The binder covers a loop-rich face of a type II toxin-antitoxin system HicA family toxin from Gammaproteobacteria. This surface takes in the end of a helix, an acidic loop and a lysine-rich stretch near the C-terminus.

Target sequence: MFFKKLPQLKYDEVVRGLKKLGFTQRPQKSTAHEQWVADDPFRKVTVDKHLAPFSVQLVKSMAKQAQVPAREFCRLCKDKKYSPKTKGAVPDV

Starting antibody Fv: VH: EVQLQQSGAELVKPGASVKLSCTASGFPSFFPGTHWVKQRPEKGLEWIGRINPLFLRSKYDPKFQDKATITADTSSNTAYLQLSSLTSEDTAVYYCAGFSDNALKYWGQGTTLTVSS VL: DIQMTQSPASLSASVGETVTITCRASGNLDGILAWYQQKQGKSPQLLVYNTNKLEDGVPSRFSGSGSGTQYSLKINSLQPEDFGSYYCQHDEGGRITFGGGTKLEIK

A model of the two together, with the target as the first chain:
Amino acid sequence: MFFKKLPQLKYDEVVRGLKKLGFTQRPQKSTAHEQWVADDPFRKVTVDKHLAPFSVQLVKSMAKQAQVPAREFCRLCKDKKYSPKTKGAVPDV
Amino acid sequence: EVQLQQSGAELVKPGASVKLSCTASGFPSFFPGTHWVKQRPEKGLEWIGRINPLFLRSKYDPKFQDKATITADTSSNTAYLQLSSLTSEDTAVYYCAGFSDNALKYWGQGTTLTVSS
Amino acid sequence: DIQMTQSPASLSASVGETVTITCRASGNLDGILAWYQQKQGKSPQLLVYNTNKLEDGVPSRFSGSGSGTQYSLKINSLQPEDFGSYYCQHDEGGRITFGGGTKLEIK
């Protein structure tokens, strides 16, 4: 899937992309303000599901928090068959 | 549907090394959180470590830090567990497992390793 | 490091009974606790994640509860296929800790 412009994303599409990247949701206490985390390295993406469908600006912010290029993030979110690409080893152990 | 297929049983001598494999298929086919778990006969589950194949970063339980090396090859959707300087204490079933939803959701069938003189 | 104590270590029960298995942690788990079933000679299978979320395909007679440092798995109306071993598990920063296990045997 190729994007000329970055799309808006639905909530379920964002969840799909985050899961492919190894994110899991922290147990939520009382709000729709979700905390998605992943390790090695540690990353945290905040998702407010009441703002879905997410604007391009929010999509860029989520991709930055996930440490993934925005186009790659959108492709992961939109294309059910697309798998993430390896970024290579981080030198610092 | 995700499936994890592990390599076959191994019979090895003390002091040798062994490399076990775990190949993912289905969607998503290669999880960014492949874990390895040891289970000795009639014992519980022991976490060995994990790898994030997207960043090629590994993490280990301190008890396995000098015993185990976890690597991955994303082109073949395969993770590996190498165990060195084998002793009878390494005789066990070794599982690979895929991380999702703060848990190990997908499990391989296990590989039996027997270390015998 | 978080340490987890699972109790009882073994339990005998009859088909139709209700049993509870407990997992106690040395520190707050923030609800990140899973339960697994392992039948003899098989791989573990996820039953419950995030304390009380039932994995797809798991019968509703299984339920999880708890908070903070103490968590439980309850099995209502035991069936013959429920006998085996059960493990609790916590994840913190990508590190996995397992409880010591509970062997559930037919009485």
């Amino acid at each position: 899937m190729f994007f000329k412009k970055l799309p808006q994303l639905k909530y379920d599409e964002v969840v799909r992309g985050l899961k492919k990247l190894g994110f899991t949701q922290r147990p939520q206490k009382s709000t729709a303000h979700e905390q998605w985390v992943a390790d090695d390295p540690f990353r945290k993406v905040t998702v407010d599901k009441h703002l879905a469908p997410f604007s391009v600006q929010l999509v860029k912010s989520m991709a930055k928090q996930a440490q993934v290029p925005a186009r790659e993030f959108c492709r992961l979110c939109k294309d059910k068959k697309y798998s993430p690409k390896t970024k290579g080893a981080v030198p610092d152990v | 549907e995700v499936q994890l297929q592990q390599s076959g049983a191994e019979l090895v001598k003390p002091g040798a090394s062994v490399k076990l494999s775990c190949t993912a298929s289905g969607f998503p086919s290669f999880f960014p959180g492949t874990h390895w778990v040891k289970q000795r006969p009639e014992k519980g589950l022991e976490w060995i470590g994990r790898i994030n194949p997207l960043f090629l970063r590994s993490k280990y339980d301190p008890k396995f830090q000098d015993k185990a090396t976890i690597t991955a090859d994303t082109s073949s959707n395969t993770a590996y567990l190498q165990l060195s300087s084998l002793t009878s204490e390494d005789t066990a079933v070794y599982y690979c497992a895929g991380f999702s939803d703060n848990a190990l959701k997908y499990w391989g069938q296990g590989t039996t390793l027997t270390v015998s003189s | 490091d978080i340490q987890m104590t699972q109790s009882p270590a073994s339990l005998s029960a009859s088909v139709g009974e209700t049993v509870t298995i407990t997992c106690r942690a040395s520190g707050n788990l923030d609800g990140i606790l899973a339960w697994y079933q392992q039948k003899q000679g098989k791989s573990p299978q996820l039953l419950v994640y995030n304390t009380n979320k039932l994995e797809d395909g798991v019968p509703s007679r299984f339920s999880g509860s708890g908070s903070g440092t103490q968590y439980s798995l309850k099995i209502n109306s035991l069936q013959p296929e429920d006998f085996g071993s059960y493990y609790c598990q916590h994840d913190e920063g990508g590190r996995i800790t397992f409880g010591g296990g509970t062997k559930l045997e037919i009485k």

Every structure and outcome here reflects a computed picture of the interface, and none comes from an experiment. Binder residues are marked HC (heavy chain) or LC (light chain) and numbered sequentially along each chain; unmarked residues belong to the target. Each variant is built on and compared with the incumbent, the best design so far.

What happens when CDR-L1 receives LC D30N/G31Y? Predicted binding is improved, and this variant becomes the incumbent. LC Gly31 only grazed Pro27, whereas tyrosine rests against it, a pairing that suits aromatic rings and proline. LC Asn30 stays as peripheral as the aspartate was. Elsewhere, HC Phe31 meets Pro84, and an unfavorable approach of LC Asp91 to Asp39 disappears. The tyrosine is a plausible contributor, though neither mutation is tested alone.

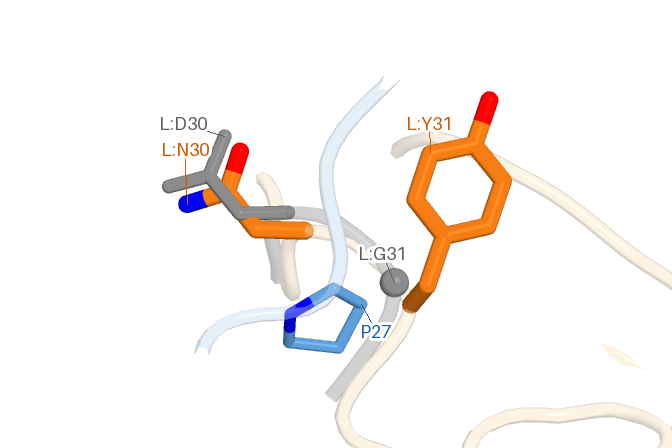
LC G31Y and D30N beside Pro27, with old side chains gray, new ones orange and target residues blue. Dashes in these pictures mark polar contacts in a single prediction; only those that persist from model to model count as bonds in the text.

How does HC P32A/D101Y, spanning CDR-H1 and CDR-H3, fare? The modelled interaction gets much weaker. HC Tyr101 leans on Lys19 and hydrogen-bonds to it, where aspartate hardly reached. However, alanine gives up the proline's fit against Gly22, and framework HC Thr74 loses its packing with Thr86. New contacts need not mean a better interface.

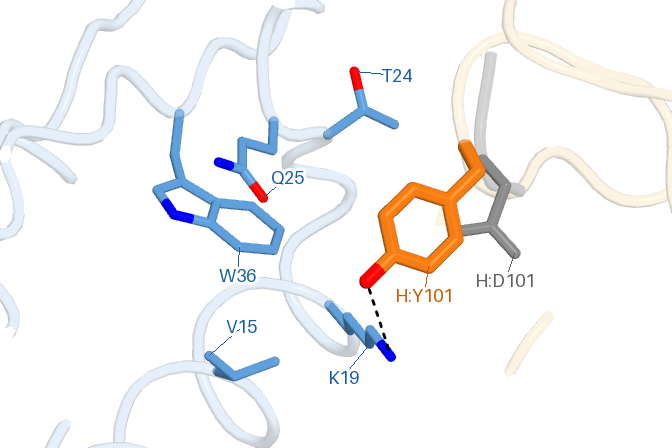
HC D101Y among Val15, Lys19, Thr24, Gln25 and Trp36.

What about HC P53S/L56N in CDR-H2? The pair is predicted to be advantageous and joins the LC mutations in the incumbent. HC position 53 only brushes Thr86 before and after, and HC position 56 has no stable partner either way. The differences lie elsewhere: HC Pro32 reaches Leu21, HC Arg50 bonds to the Asp39 backbone and HC Asn52 nestles against Asp40, while HC Phe31 leaves Pro84 and HC Asn102 fits less closely against Thr24. Replacing a rigid proline and an exposed leucine may let the loop settle better.

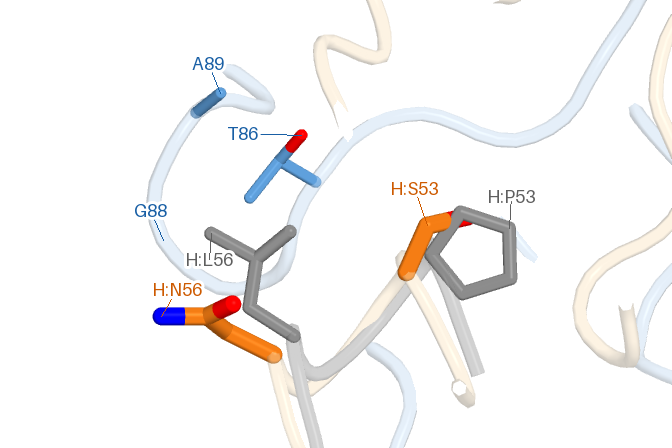
HC P53S and L56N near Thr86, Gly88 and Ala89.

What follows from replacing asparagines in CDR-H2 and CDR-H3 with HC N52D/N102Y? Predicted binding is sharply reduced. HC Asn52 hydrogen-bonded to the backbone of Asp39 and Asp40; aspartate, lacking the amide donor and sharing their charge, holds no lasting contact. HC Tyr102 lies against Thr24 and Pro27 but forfeits the asparagine's bonds to Thr24 and the Gln25 backbone. The binder also shifts, losing contacts made by CDR-H1.

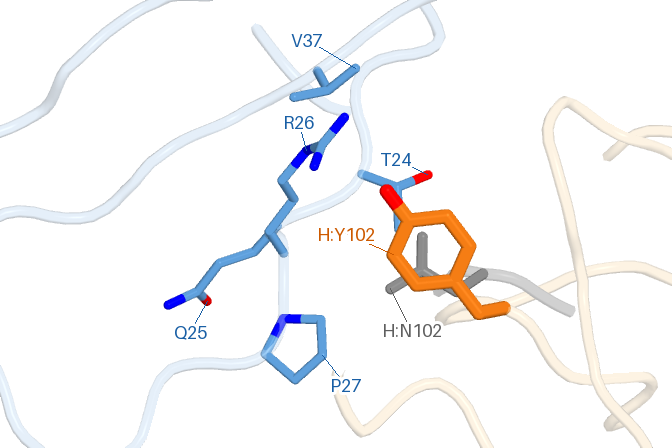
HC N102Y with Thr24, Gln25, Arg26, Pro27 and Val37.

Where does HC N52Y/LC G94H lead? It is predicted to be severely damaging, and no reliable complex emerges. Both original residues bonded to the acidic loop, LC Gly94 of CDR-L3 through its backbone to Asp39. Rings may crowd this close approach, but without a trustworthy structure that remains a guess.

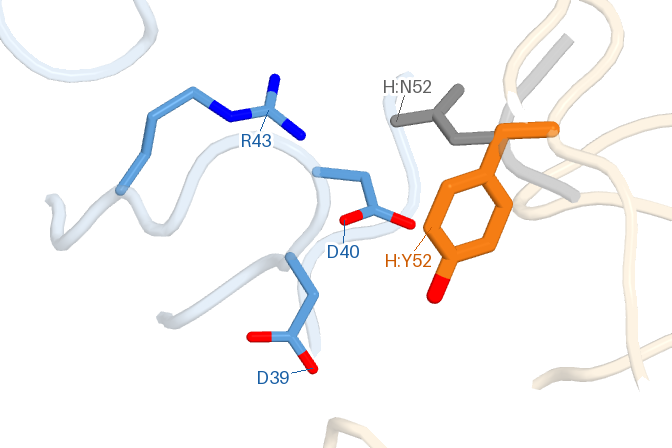
HC N52Y near Asp39, Asp40 and Arg43.

How does CDR-H2 respond to HC F55Y/R57L? Predicted binding is essentially unchanged, so the incumbent stays. Tyrosine keeps the phenylalanine's contacts with Pro41, Arg43 and Lys87, though not Gln67. Leucine still touches Asp40 but lets go of Pro41, and HC Asn52 loses its bond to Asp39. The positive charge of HC Arg57 appears dispensable, consistent with its having formed no salt bridge.

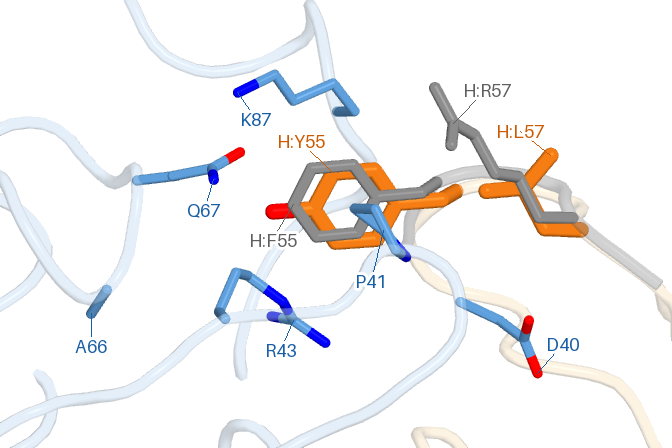
HC F55Y and R57L with Asp40, Pro41, Arg43, Gln67 and Lys87.

What does HC F27R/N52S do? The modelled interaction gets weaker. HC Phe27 of CDR-H1 lay along Lys80 and Lys81, whose long side chains can support a ring; arginine instead brings a positive charge close to Lys81. HC Ser52 keeps its hold on Asp40 but not Asp39. HC Arg50 also loses its backbone bond, and HC Phe55 trades Gln67 and Lys87 for Ala89. Repulsion may well contribute.

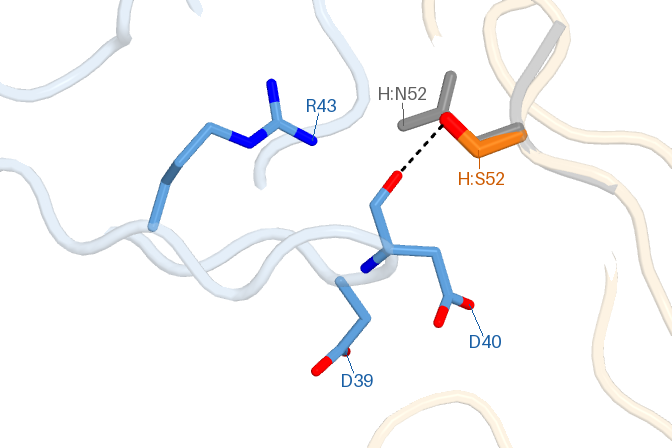
HC N52S beside Asp39, Asp40 and Arg43.

And HC D101W/LC G93H, one in each CDR3? Predicted binding is greatly reduced. Both original residues sat at the fringe of the interface. Tryptophan now presses against Lys19, Gln25 and Trp36, and histidine against Phe42, but the binder moves, separating HC Arg50 from the Asp39 backbone and HC Phe55 from Gln67. The added bulk seems to be accommodated at the expense of established contacts.

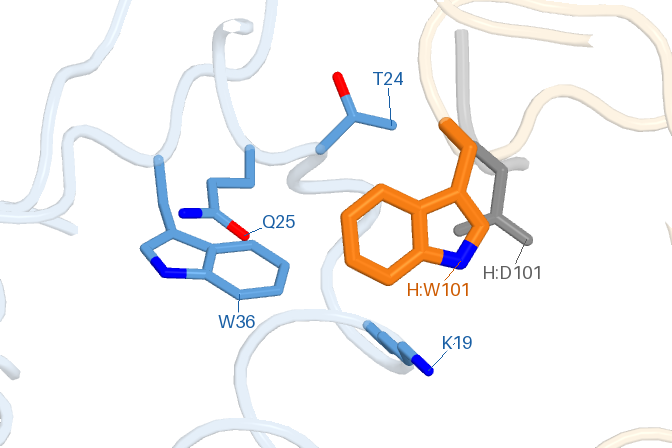
HC D101W among Lys19, Thr24, Gln25 and Trp36.

What comes of adding hydroxyl groups with HC P32S/F99Y? This variant is predicted to be tolerated, without displacing the incumbent. Serine stays against Leu21 and hydrogen-bonds to the backbone of Lys20 and Gly22, as suits a small donor at a helix end. HC Tyr99 in CDR-H3 covers Thr24 as phenylalanine did. HC Pro28 and HC Ser29 gain Lys20, perhaps offsetting a looser grip by HC Phe27 and HC Asn52.

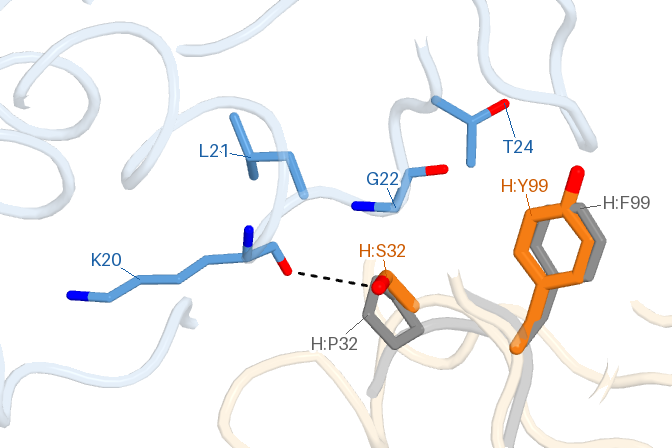
HC P32S and F99Y with Lys20, Leu21, Gly22 and Thr24.

What is the effect of lengthening amides with HC N102Q/LC N30Q? The modelled interaction becomes far weaker, with no dependable placement of the binder. LC Asn30 only skimmed Pro27, whereas HC Asn102 bonded to Thr24 and Gln25. Suspicion therefore falls on the HC mutation, where an extra methylene could misalign the amide, though the pair cannot prove it.

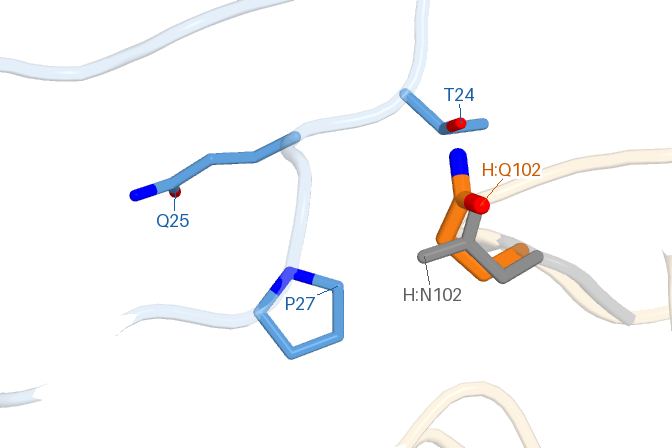
HC N102Q, overlaid on the incumbent's pose, near Thr24, Gln25 and Pro27.

How about HC P32L/N102G? The prediction is heavily damaging. Leucine keeps Leu21 and Gly22 and extends to Pro84, while HC Leu54 loses both Leu21 and Pro84, suggesting competition for the same space. Glycine has no side chain to make the asparagine's hydrogen bonds and scarcely meets Thr24. New CDR-H1 contacts with Lys20 and Ser83 do not compensate.

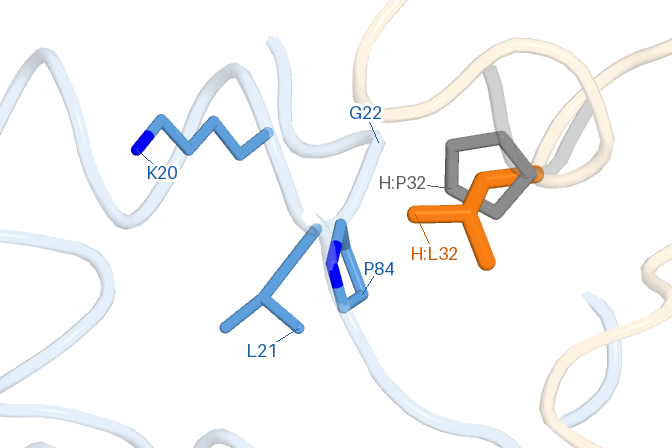
HC P32L against Lys20, Leu21, Gly22 and Pro84.

What if the mutations are HC F55Y/F99K? Predicted binding is reduced by a wide margin. HC Tyr55 again keeps most of its neighbors and now hydrogen-bonds to Arg43. HC Lys99 only skirts Thr24 and Asp39, and HC Asn52 loosens against Asp40. Since HC F55Y was tolerated in another pairing, losing the ring over Thr24 is the likelier cause.

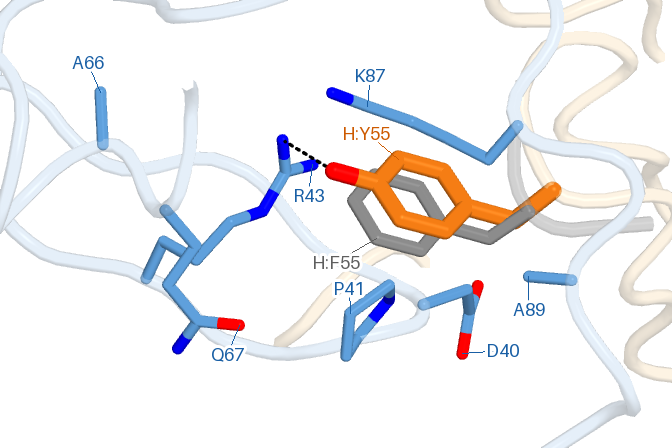
HC F55Y with Asp40, Pro41, Arg43, Gln67 and Lys87.

How does HC F27Y/LC G94D compare? The modelled interaction is much weaker. Tyrosine fails to keep the phenylalanine's place along Lys80 and Lys81, which so modest a change does not readily explain. LC Asp94 loses the glycine's backbone bond to Asp39, possibly through charge repulsion or an altered loop shape. HC Arg50 loses its bond to that residue too.

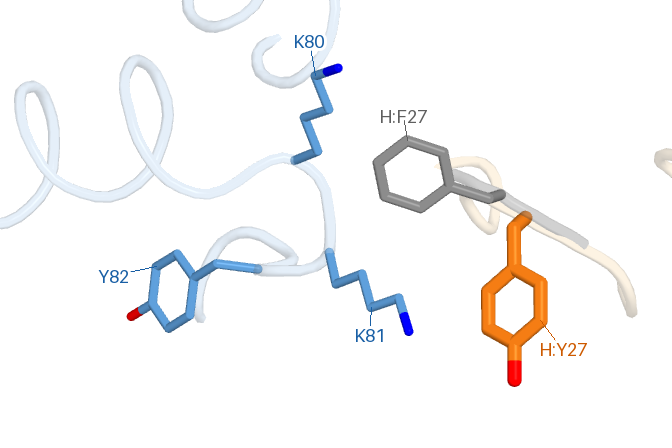
HC F27Y near Lys80, Lys81 and Tyr82.

What results when HC R50Q/D101R removes an arginine from CDR-H2 and adds one to CDR-H3? The exchange is predicted to be very damaging, leaving the binding mode uncertain. HC Arg50 formed a salt bridge with Asp40 and bonded to the Asp39 backbone, and neutral glutamine cannot replace that charge. HC Arg101 might also be repelled by nearby Lys19.

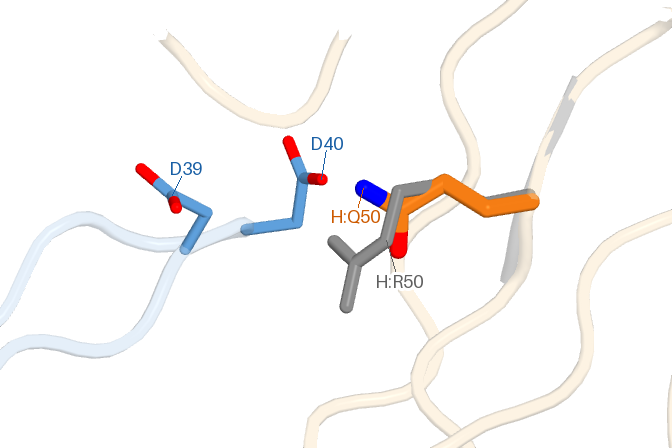
HC R50Q, superimposed on the incumbent's pose, beside Asp39 and Asp40.

What does CDR-H2 make of HC N52K/L54M? Predicted binding is steeply reduced, and no convincing arrangement is found. Lysine might seem to suit an acidic loop, but HC Asn52 bonded to its backbone, a job that probably needs a short side chain. Methionine stays hydrophobic while changing the shape that HC Leu54 fitted against Leu21 and Pro84. Their shares cannot be separated.

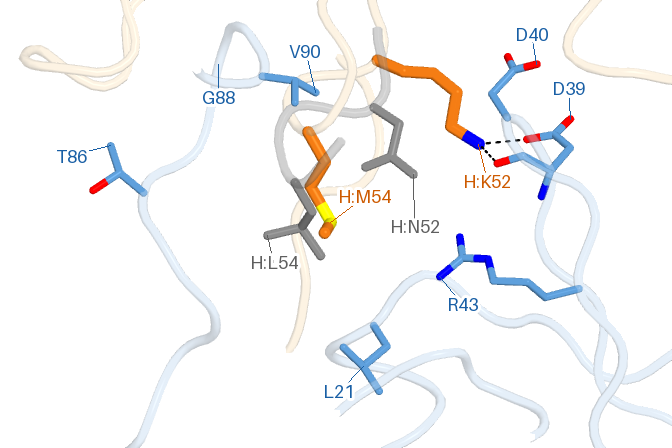
HC L54M and N52K near Leu21, Asp39, Asp40, Arg43 and Thr86.

What is the outcome of HC L54D/N102V? The modelled interaction weakens drastically, and the complex cannot be placed with confidence. Aspartate would bring charge to the nonpolar patch of Leu21 and Pro84, where HC Leu54 also made a main-chain bond with Lys87. Valine cannot supply the asparagine's side-chain bonds to Thr24 and Gln25. Either mismatch could matter.

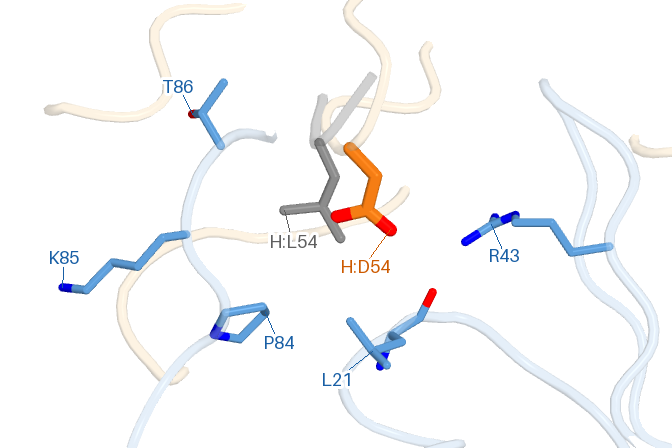
HC L54D, laid over the incumbent's pose, with Leu21, Arg43, Pro84, Lys85 and Thr86.

How does HC P32W/LC G94S turn out? It is predicted to be strongly damaging, with no credible docking. Tryptophan may be too large for the proline's spot against Leu21 and Gly22. Serine could disturb the backbone shape that lets LC Gly94 bond to Asp39.

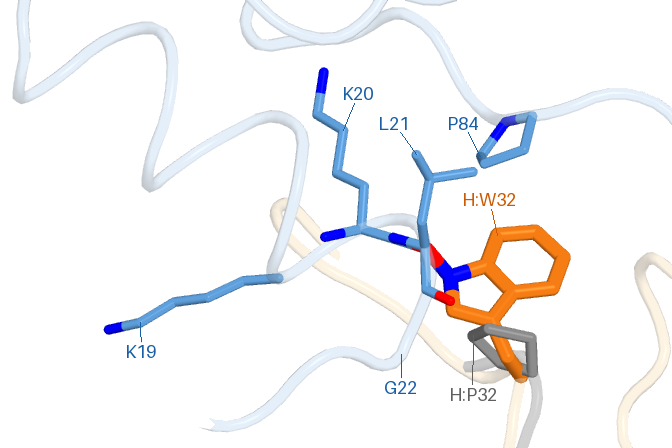
HC P32W near Lys19, Lys20, Leu21, Gly22 and Pro84.

And what of HC F55S/LC G94S? Predicted binding is far reduced, again without a reliable structure. Serine is too small to span Pro41, Arg43, Gln67 and Lys87 as HC Phe55 did. Because LC G94S is shared with the previous variant, it could account for both results, and neither HC mutation can be blamed individually.

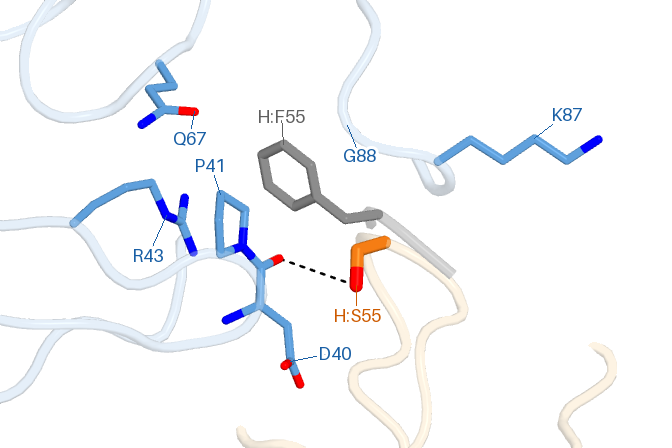
HC F55S with Asp40, Pro41, Arg43, Gln67, Lys87 and Gly88.

The best design overall carries LC D30N/G31Y and HC P53S/L56N. Its interface is confidently modelled, and its predicted binding is greatly improved over the start.

Final sequences: VH: EVQLQQSGAELVKPGASVKLSCTASGFPSFFPGTHWVKQRPEKGLEWIGRINSLFNRSKYDPKFQDKATITADTSSNTAYLQLSSLTSEDTAVYYCAGFSDNALKYWGQGTTLTVSS VL: DIQMTQSPASLSASVGETVTITCRASGNLNYILAWYQQKQGKSPQLLVYNTNKLEDGVPSRFSGSGSGTQYSLKINSLQPEDFGSYYCQHDEGGRITFGGGTKLEIK

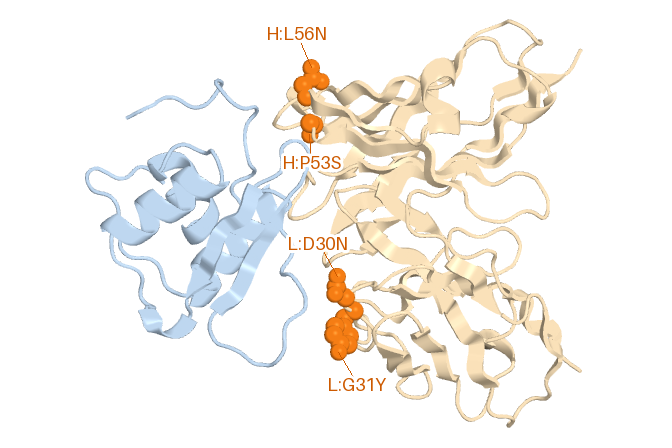
The whole final complex, with the target pale blue, the binder pale orange and side chains that differ from the start as orange spheres.

Although mutations were only tested in pairs, the predictions favor a consistent arrangement. At Asp39 and Asp40, they favor positive charge from HC Arg50 and HC Lys59, a short amide at HC Asn52 and glycine at LC position 94. Thr24 and Gln25 are best met by HC Asn102, with an aromatic ring at HC position 99. Nonpolar contact comes from HC Leu54 at Leu21 and Pro84, phenylalanine or tyrosine at HC position 55 beside Pro41 and Arg43, HC Phe27 along Lys80 and Lys81, and LC Tyr31 and LC Ile32 at Pro27. HC position 32 suits proline, or a serine that bonds to the helix end, while HC positions 53 and 56 accept small polar residues and HC position 57 accepts leucine.

The predictions argue against bulk at HC positions 32 and 101, acids facing the acidic loop or the Leu21 patch, and positive charge beside Lys81. Above all, they favor keeping HC Asn52, HC Asn102 and LC Gly94, since every variant that replaces one of them has weaker predicted binding.